# An antibody Fv against the penicillinase repressor of Lacticaseibacillus paracasei

An arginine projects from a helix of the Lacticaseibacillus paracasei penicillinase repressor, and the starting Fv meets it with a cluster of acidic side chains. All structures and outcomes here are computed, and none has been tested at the bench.

Target: MKIGMLTKRELQIMQILWNSATALSVREITSLSDNLSQNTVQAVLRKLLSEHVIEVDGIGQSGTVHTRNFIASLSQEDYFKKIMSPSALKNLVSHFIDSTTETSEIDELASLVREKQKDLRKNSK

Starting Fv: VH: EVQLVQSGAEVKKPGESLRISCKGSGYDFNDNFTEWVRQMPGKGLEWMGDILPKASFINYSPSFQGHVTISADKSISTAYLQWSSLKASDTAMYYCARERYGQKKYDTYWGQGTLVTVSS VL: DIVMTQTPLSLPVTPGEPASISCKSSQSFDDDDDDKVYLTWYLQKPGQSPQLLIYWASNRASGVPDRFSGSGSGTDFTLKISRVEAEDVGVYYCQNLNVELITFGQGTKLEIK

A model of the two together, with the target as the first chain:
């Protein structure tokens, strides 16, 4: 899937945002990137904001640049679901199931599958 | 087609207030940055600030912070540039511009300009 | 804050000859084959609104002749016109893009001498 694919720098910044529990400033994102200049981070954030991939956390205002924080609007799972083929996505789920050792994770997934099956059976009737 | 249509020329005196407008059509105004750019007579382009209406995200150049107000009315796809007290040095052409990001392309679209003359 | 410095500020050119305009950024852009460098060039012809010429440092905007080319990385960017024509007269501006602050260069006035 080619449409909506993030560039290398966009994905790097999105991974920083996806892994953060809180919204981050330009300075914080730059520091966490290891290798990006602040100018590059700022340019990429402008594009991501205009595409609604990220949003500003807080009230927009005329203020200082370093007081604004950014958070992902596009979830990591929605991004990868969009760019992966259905077969690749299914294989990823199978690999996750095979690799887990936590019974609680498998029980949770089984519950989700059962609930979906119930919904589909209602609609087929 | 994409169009940005600006309000007409203004002749004002120092100390008066003024609001000029930029109406965008042919695109989703609220999802796009609208920029304001000043050009004093015989001078270069100066970025004044911008607004992304959907995000309520407004920025000002330090040179214009506190002197102008940028706003938008999302319901009529219109951005505004406003002075509470004009100075003679505000005499200039004012442009609005829309920037558009695509996967493989970047574009900008410019309004026709609004000439503001501030004189005693 | 980013300062964009253009040289020269005035550029008289004989028709048919090449022209070159420099733009230096006070802060670096990272350069990578897989990513975009958000550096833009505009042309403002006499009496007109600015028009987009080059985006992402090296991409020509729609309708821009191939005699125009952009290049550069880091802090140093160049706009070249391989053969200047009379219609190329105007003022050329470089511009950086930034989430909270956009900056133009001072402009380079290209004239036919």
């Amino acid at each position: 899937m080619k449409i909506g694919m993030l560039t290398k720098r966009e994905l790097q910044i999105m991974q920083i945002l996806w892994n953060s529990a809180t919204a981050l400033s330009v300075r914080e994102i730059t520091s966490l990137s290891d290798n990006l200049s602040q100018n590059t981070v700022q340019a990429v954030l402008r594009k991501l904001l205009s595409e609604h991939v990220i949003e500003v956390d807080g009230i927009g205002q005329s203020g200082t640049v370093h007081t604004r924080n950014f958070i992902a609007s596009l979830s990591q799972e929605d991004y990868f679901k969009k760019i992966m083929s259905p077969s690749a996505l299914k294989n990823l789920v199978s690999h996750f199931i095979d690799s887990t050792t936590e019974t609680s994770e498998i029980d949770e997934l089984a519950s989700l599958v059962r609930e979906k099956q119930k919904d589909l059976r209602k609609n087929s009737k | 087609e994409v169009q940005l249509v600006q309000s007409g020329a203004e002749v004002k005196k120092p100390g008066e207030s003024l609001r000029i407008s930029c109406k965008g059509s042919g695109y989703d105004f609220n999802d796009n940055f609208t920029e304001w750019v000043r050009q004093m007579p015989g001078k270069g382009l100066e970025w004044m600030g911008d607004i992304l209406p959907k995000a309520s995200f407004i920025n000002y150049s330090p040179s214009f912070q506190g002197h102008v107000t940028i706003s938008a009315d999302k319901s009529i796809s219109t951005a505004y540039l406003q002075w509470s007290s004009l100075k003679a040095s505000d005499t200039a052409m004012y442009y609005c511009a829309r920037e558009r990001y695509g996967q493989k392309k970047y574009d900008t679209y410019w309004g026709q300009g609004t000439l503001v003359t501030v004189s005693s | 804050d980013i300062v964009m410095t253009q040289t020269p500020l005035s550029l008289p050119v004989t028709p048919g000859e090449p022209a070159s305009i420099s733009c230096k950024s006070s802060q670096s852009f990272d350069d990578d084959d897989d990513d975009k460098v958000y550096l833009t060039w505009y042309l403002q012809k006499p009496g007109q609104s600015p028009q987009l010429l080059i985006y992402w440092a090296s991409n020509r905007a729609s309708g821009v002749p191939d005699r125009f080319s952009g290049s550069g990385s880091g802090t140093d960017f160049t706009l070249k016109i391989s053969r200047v024509e009379a219609e190329d007269v105007g003022v050329y501006y470089c511009q950086n893009l930034n989430v909270e602050l956009i900056t133009f260069g001072q402009g380079t006035k290209l004239e036919i001498k």

Numbering runs sequentially along each chain. Binder residues are marked HC (heavy chain) or LC (light chain), and unmarked residues belong to the target.

The arginine is R46, initially salt-bridged to HC E35, D50 and E99. On one side, CDR-H2 covers L49 and V56 and reaches R68. On the other, CDR-L3 lies against Q42 while CDR-L1 follows S37, N39 and T40. Each variant is built on the working design, the best so far, and compared with it.

## 1. LC D30S/N98G

In our computational screen, LC D30S/N98G is predicted to strengthen binding. LC D30 was hydrogen-bonded to R9, S37 and T40, whereas the serine keeps just a backbone bond to T40. Glycine at LC 98 gives up the asparagine's contact with Q42 but preserves the backbone bond to R46, and LC E100 gains a bond to the R68 backbone. Smaller residues may let the loops settle more comfortably, though the thinner contacts don't explain the gain. Both substitutions enter the working design.

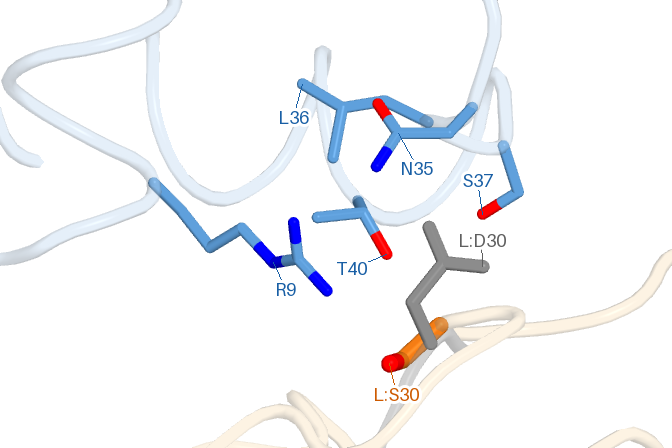
LC D30S near target R9, S37 and T40, with the old side chain gray, the new one orange and target residues blue. Throughout, dashed lines are the polar contacts of just the one model drawn; the discussion ignores those that don't recur across predictions.

## 2. HC N32D, LC F29Y

HC N32D with LC F29Y is predicted to be favorable for binding. HC 32 has no persistent target contact before or after, and the tyrosine rests on N39 as the phenylalanine did. The differences lie elsewhere: HC L52 reaches H52, and the LC V99 and E100 backbones gain hydrogen bonds to Q42. The benefit may therefore be indirect, through loop positioning. Both are carried forward.

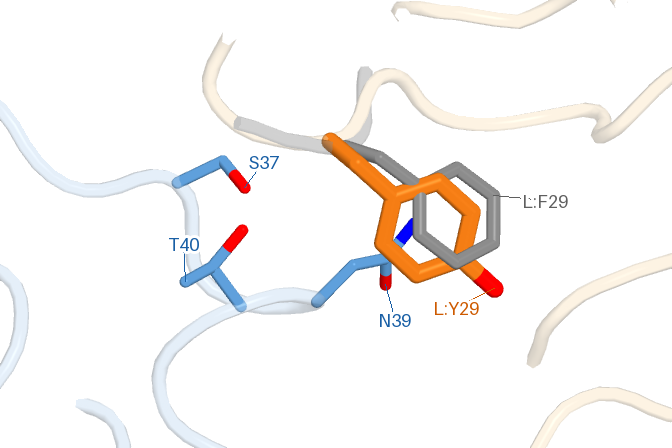
LC F29Y beside target S37, N39 and T40.

## 3. HC L52M, LC E100I

This variant's predicted affinity decreases sharply, and it yields no reliable bound structure. HC L52 had lain against L49 and H52, while LC E100 hydrogen-bonded to Q42 and leaned on R68. Isoleucine has no polar group to offer these neighbors, which makes it a plausible culprit, but the methionine could contribute too.

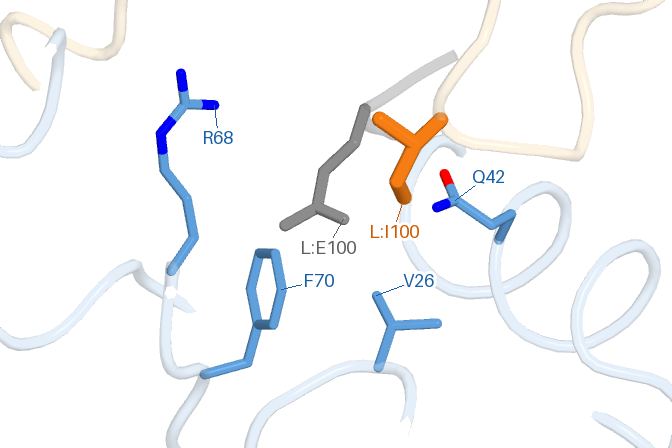
LC E100I overlaid on the earlier design's pose, near target Q42, R68 and F70.

## 4. LC V37I/L97Q/E100K/I102R

LC V37I/L97Q/E100K/I102R is predicted to underperform the working design by a wide margin, and the binding pose shifts. LC I37 loses the valine's contacts with A43, V44 and K47. LC Q97 trades packing on R46 for a backbone bond to K47, and LC K100 leaves R68 to lie by N39 and Q42. LC R102 still touches R46, but now sets positive charge against positive charge. Repulsion is a reasonable suspect on this basic surface.

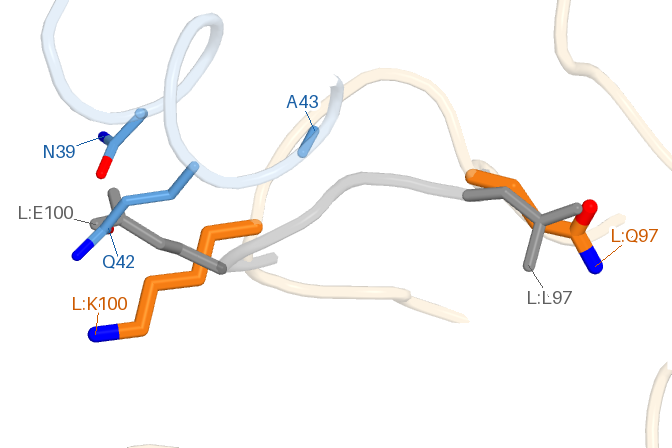
LC E100K/L97Q near target N39, Q42 and A43, with the old binder overlaid on the new pose.

## 5. HC F33L/S56N

The screen predicts that HC F33L/S56N leaves binding essentially unchanged. Leucine keeps the phenylalanine's contact with R46 and loses that with S50, while HC 56 stays clear of the target. An aliphatic side chain seems enough to flank the arginine here. Neither substitution is kept.

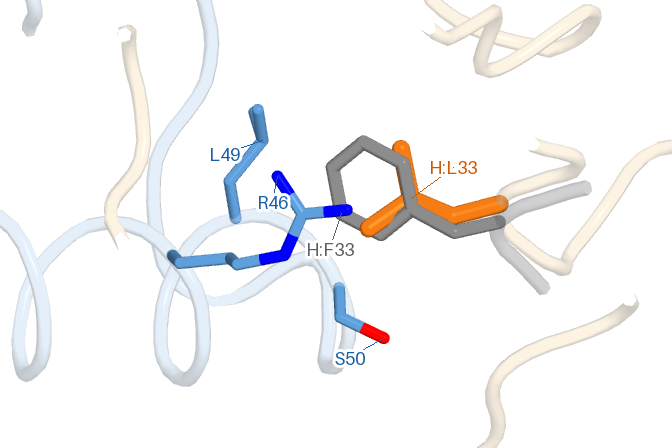
HC F33L beside target R46, L49 and S50.

## 6. HC F57P/Y101N

HC F57P/Y101N is unfavorable for predicted binding. HC F57 spanned L49, V56 and R68, but proline reaches only V56. HC Y101 covered K47 and S50, but asparagine reaches only K47. A new hydrogen bond from HC Q103 to E51 does not make up the difference, suggesting that at least one of these broad aromatic faces matters.

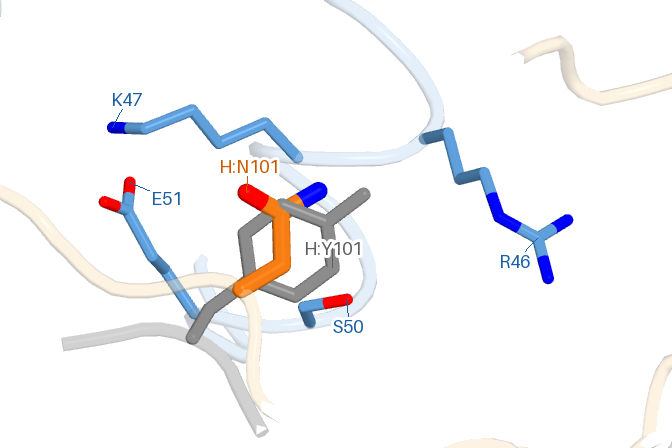
HC Y101N among target R46, K47, S50 and E51.

## 7. LC Y38L/E100I

Modelled affinity falls steeply with LC Y38L/E100I, and no dependable complex emerges. The substitutions remove the tyrosine that rested on A43 and, again, the glutamate between Q42 and R68. LC E100I is shared with variant 3, which strengthens the case against isoleucine here, although it is not tested alone.

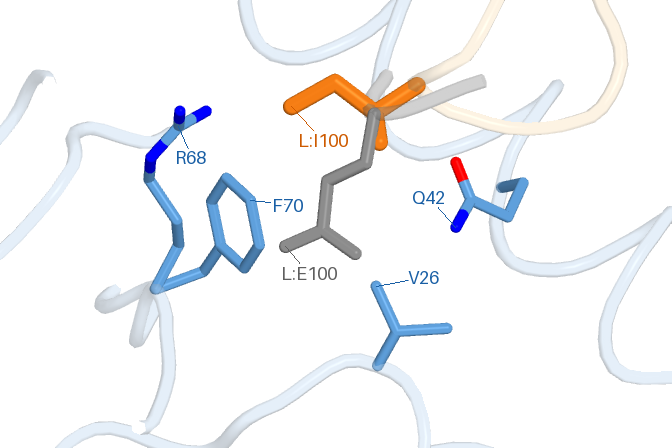
LC E100I superimposed on the earlier design's pose, with target V26, Q42, R68 and F70.

## 8. LC V37I/L97V

The LC V37I/L97V variant's predicted binding parallels the working design's. LC I37 again loses A43, V44 and K47, while LC V97 still packs against R46 as leucine did. LC Y38 picks up V44 and HC F57 picks up F70, perhaps compensating. This suggests that LC V37I was not the main problem in variant 4. The working design stays as it is.

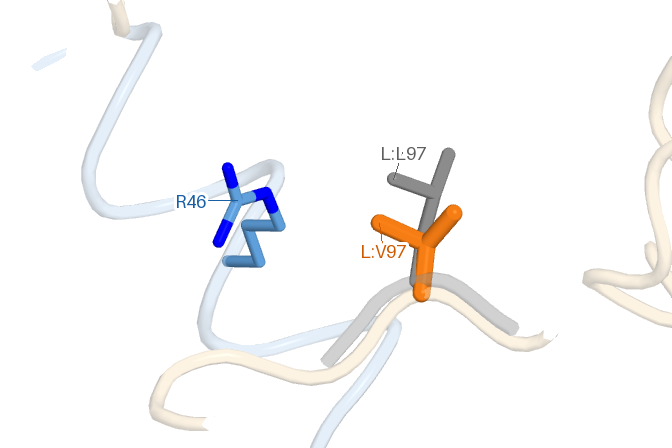
LC L97V next to target R46.

## 9. HC Y101W, LC D32T/L97F/G98M

In the screen, this combination is predicted to weaken binding. Tryptophan adds R46 to the tyrosine's contacts, and LC F97 stays on R46. However, LC T32 gives up the aspartate's salt bridge to R9, and LC M98 packs on Q42 instead of bonding to R46 through its backbone. LC V99 and E100 also lose backbone bonds to Q42. Added bulk may displace CDR-L3, though the lost salt bridge could matter as well. The variant is set aside.

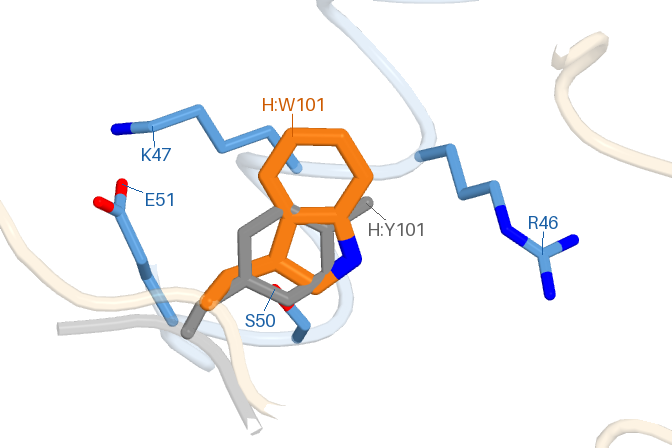
HC Y101W against target R46, K47, S50 and E51.

## 10. HC E99Y, LC Y29E

HC E99Y with LC Y29E is computed to be strongly unfavorable for binding. Tyrosine cannot reproduce the HC E99 salt bridge and only grazes R46. Glutamate scarcely meets N39, where the LC Y29 ring lay, and LC Q27 and S28 lose backbone bonds to N39 and S37. Both the charge pairing and the seating of CDR-L1 suffer, so either could drive the result.

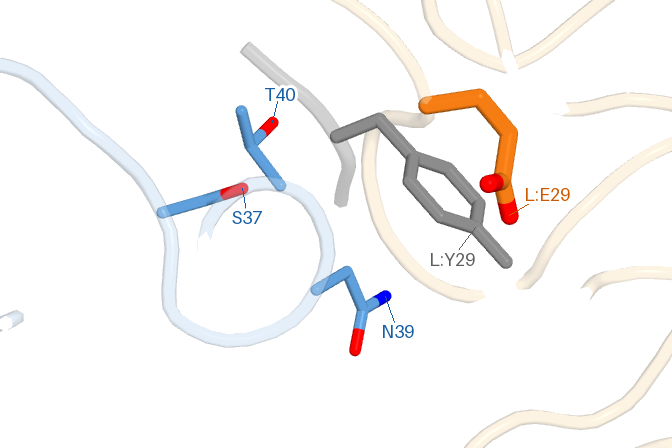
LC Y29E near target S37, N39 and T40.

## 11. HC S56D/I58L

The HC S56D/I58L variant's predicted affinity is maintained. HC 56 again makes no lasting contact, and HC 58 exchanges packing on S62 for a backbone bond to R68. That bond needs no particular side chain, which may explain the tolerance. Neither substitution is adopted.

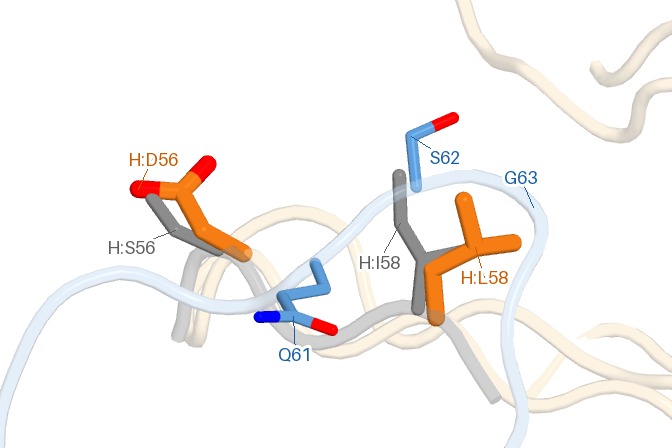
HC S56D/I58L near target Q61, S62 and G63.

## 12. HC S56A, LC L97N/G98R/I102T

This variant is predicted to bind far less well than the working design, with no trustworthy placement on the target. LC L97 and I102 had packed against R46, and LC G98 bonded to it through the backbone. The substitutions make that lining polar and add a bulky positive residue. Since HC 56 has tolerated other replacements, the CDR-L3 changes are the likelier cause.

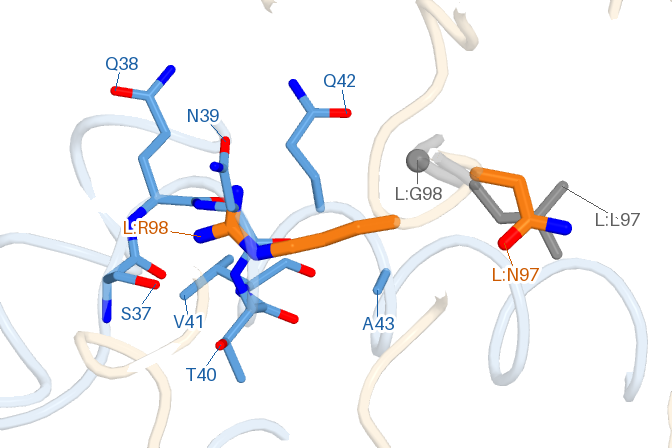
LC L97N/G98R overlaid on the earlier design's pose, beside target residues S37 through A43.

## 13. HC K54H/F57D

The screen predicts weaker binding for HC K54H/F57D. Where lysine simply packed on H52, histidine adds hydrogen bonds to it and to the L49 and S50 backbones. HC D57 forms a salt bridge with R68 but abandons L49 and V56. As in variant 6, losing the phenylalanine accompanies a decline, so nonpolar cover may be worth more here than exposed polar bonds.

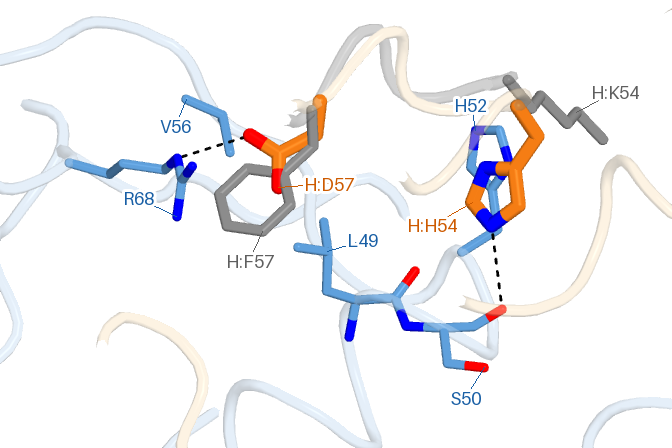
HC K54H/F57D around target L49, S50, H52, V56 and R68.

## 14. HC D31S/F33Y, LC S28Q/D33N

These substitutions are highly unfavorable for modelled binding. HC S31 loses the aspartate's backbone bond to H52, and LC Q28 keeps the serine's bond to S37 but not to N39. HC Y33 retains its packing and adds a bond to the R46 backbone, while LC 33 remains out of contact. Removing acidic residues may reduce attraction to the basic site, but the contacts don't account for so large a drop.

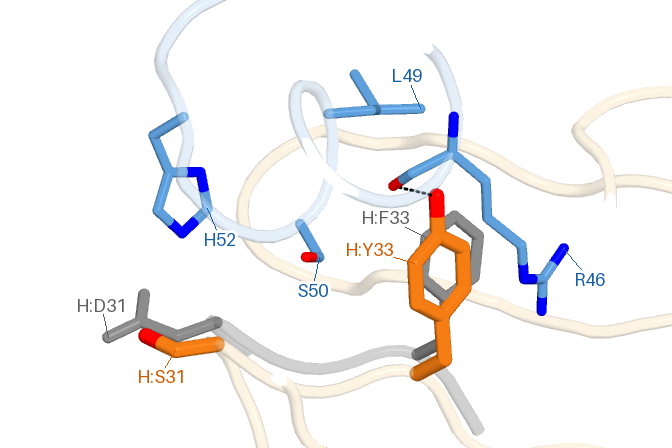
HC D31S/F33Y near target R46, L49, S50 and H52.

## 15. HC D50I/A55V

The HC D50I/A55V variant's predicted affinity drops substantially. Isoleucine removes the HC D50 salt bridge and hardly reaches R46, and LC I102 also loses the arginine. HC A55 only brushed L49, and valine makes no stable contact. Together with variant 10, this suggests that R46 needs its acidic partners.

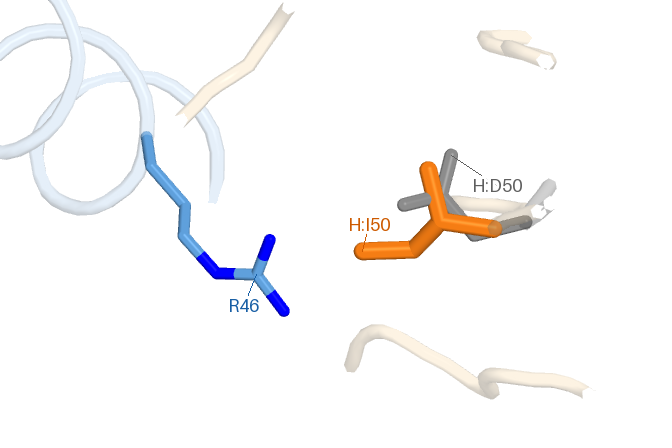
HC D50I beside target R46.

## 16. HC A55Y/Q103G, LC D34P/Y38G

This variant is predicted to outperform the working design. Unlike the alanine or valine, HC Y55 extends across L49, H52, E55 and V56, and hydrogen-bonds to H52. HC G103 replaces the glutamine's bond to G4 with backbone bonds to K47 and E51. HC F57 gains F70, and HC Y101 gains R46 and E51, although HC L52 and K54 lose H52. LC 34 stays off the target, and LC G38 largely gives up A43. The new aromatic cover and a closer CDR-H3 are plausible explanations, but their effects cannot be separated. All these substitutions are kept.

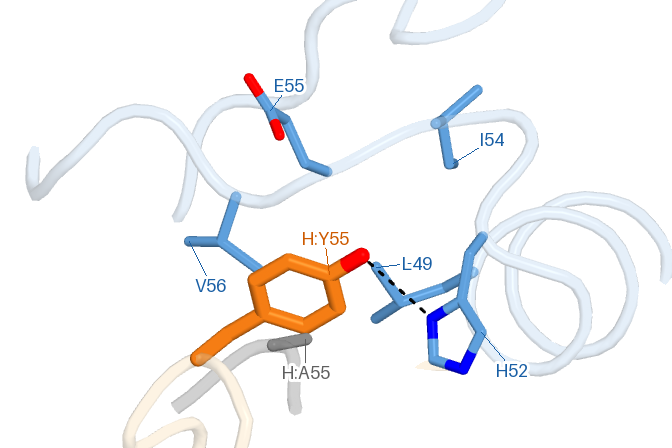
HC A55Y against target L49, H52, E55 and V56.

## The final design

Variant 16 is the best overall, with a confidently modelled interface and much stronger predicted binding than the starting Fv. It carries HC N32D/A55Y/Q103G and LC F29Y/D30S/D34P/Y38G/N98G.

Final Fv: VH: EVQLVQSGAEVKKPGESLRISCKGSGYDFNDDFTEWVRQMPGKGLEWMGDILPKYSFINYSPSFQGHVTISADKSISTAYLQWSSLKASDTAMYYCARERYGGKKYDTYWGQGTLVTVSS VL: DIVMTQTPLSLPVTPGEPASISCKSSQSYSDDDPDKVGLTWYLQKPGQSPQLLIYWASNRASGVPDRFSGSGSGTDFTLKISRVEAEDVGVYYCQNLGVELITFGQGTKLEIK

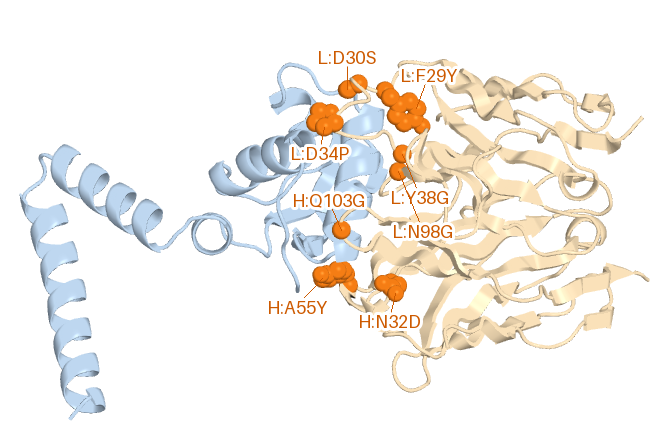
The final complex, with the target pale blue, the binder pale orange and side chains that differ from the start as orange spheres.

## What this target wants

The predictions favor surrounding R46 with carboxylates at HC 50 and 99 and nonpolar side chains at HC 33, LC 97 and LC 102. They favor aromatics at HC 55 and 57 over L49 and V56, tyrosine at HC 101 along K47 and S50, and a ring at LC 29 against N39. Small residues appear to suit LC 30, LC 98 and HC 103, where the backbone hydrogen-bonds to the target. Glutamate is the safest choice at LC 100, beside LC V99, which packs on Q42, L45, R46 and F70. HC 56 tolerates variation.

The modelled results argue against removing the acidic partners of R46, adding positive charge or bulk to CDR-L3, placing isoleucine at LC 100, or trading aromatic cover for exposed polar contacts. Because every variant combines substitutions, each of these preferences remains an inference.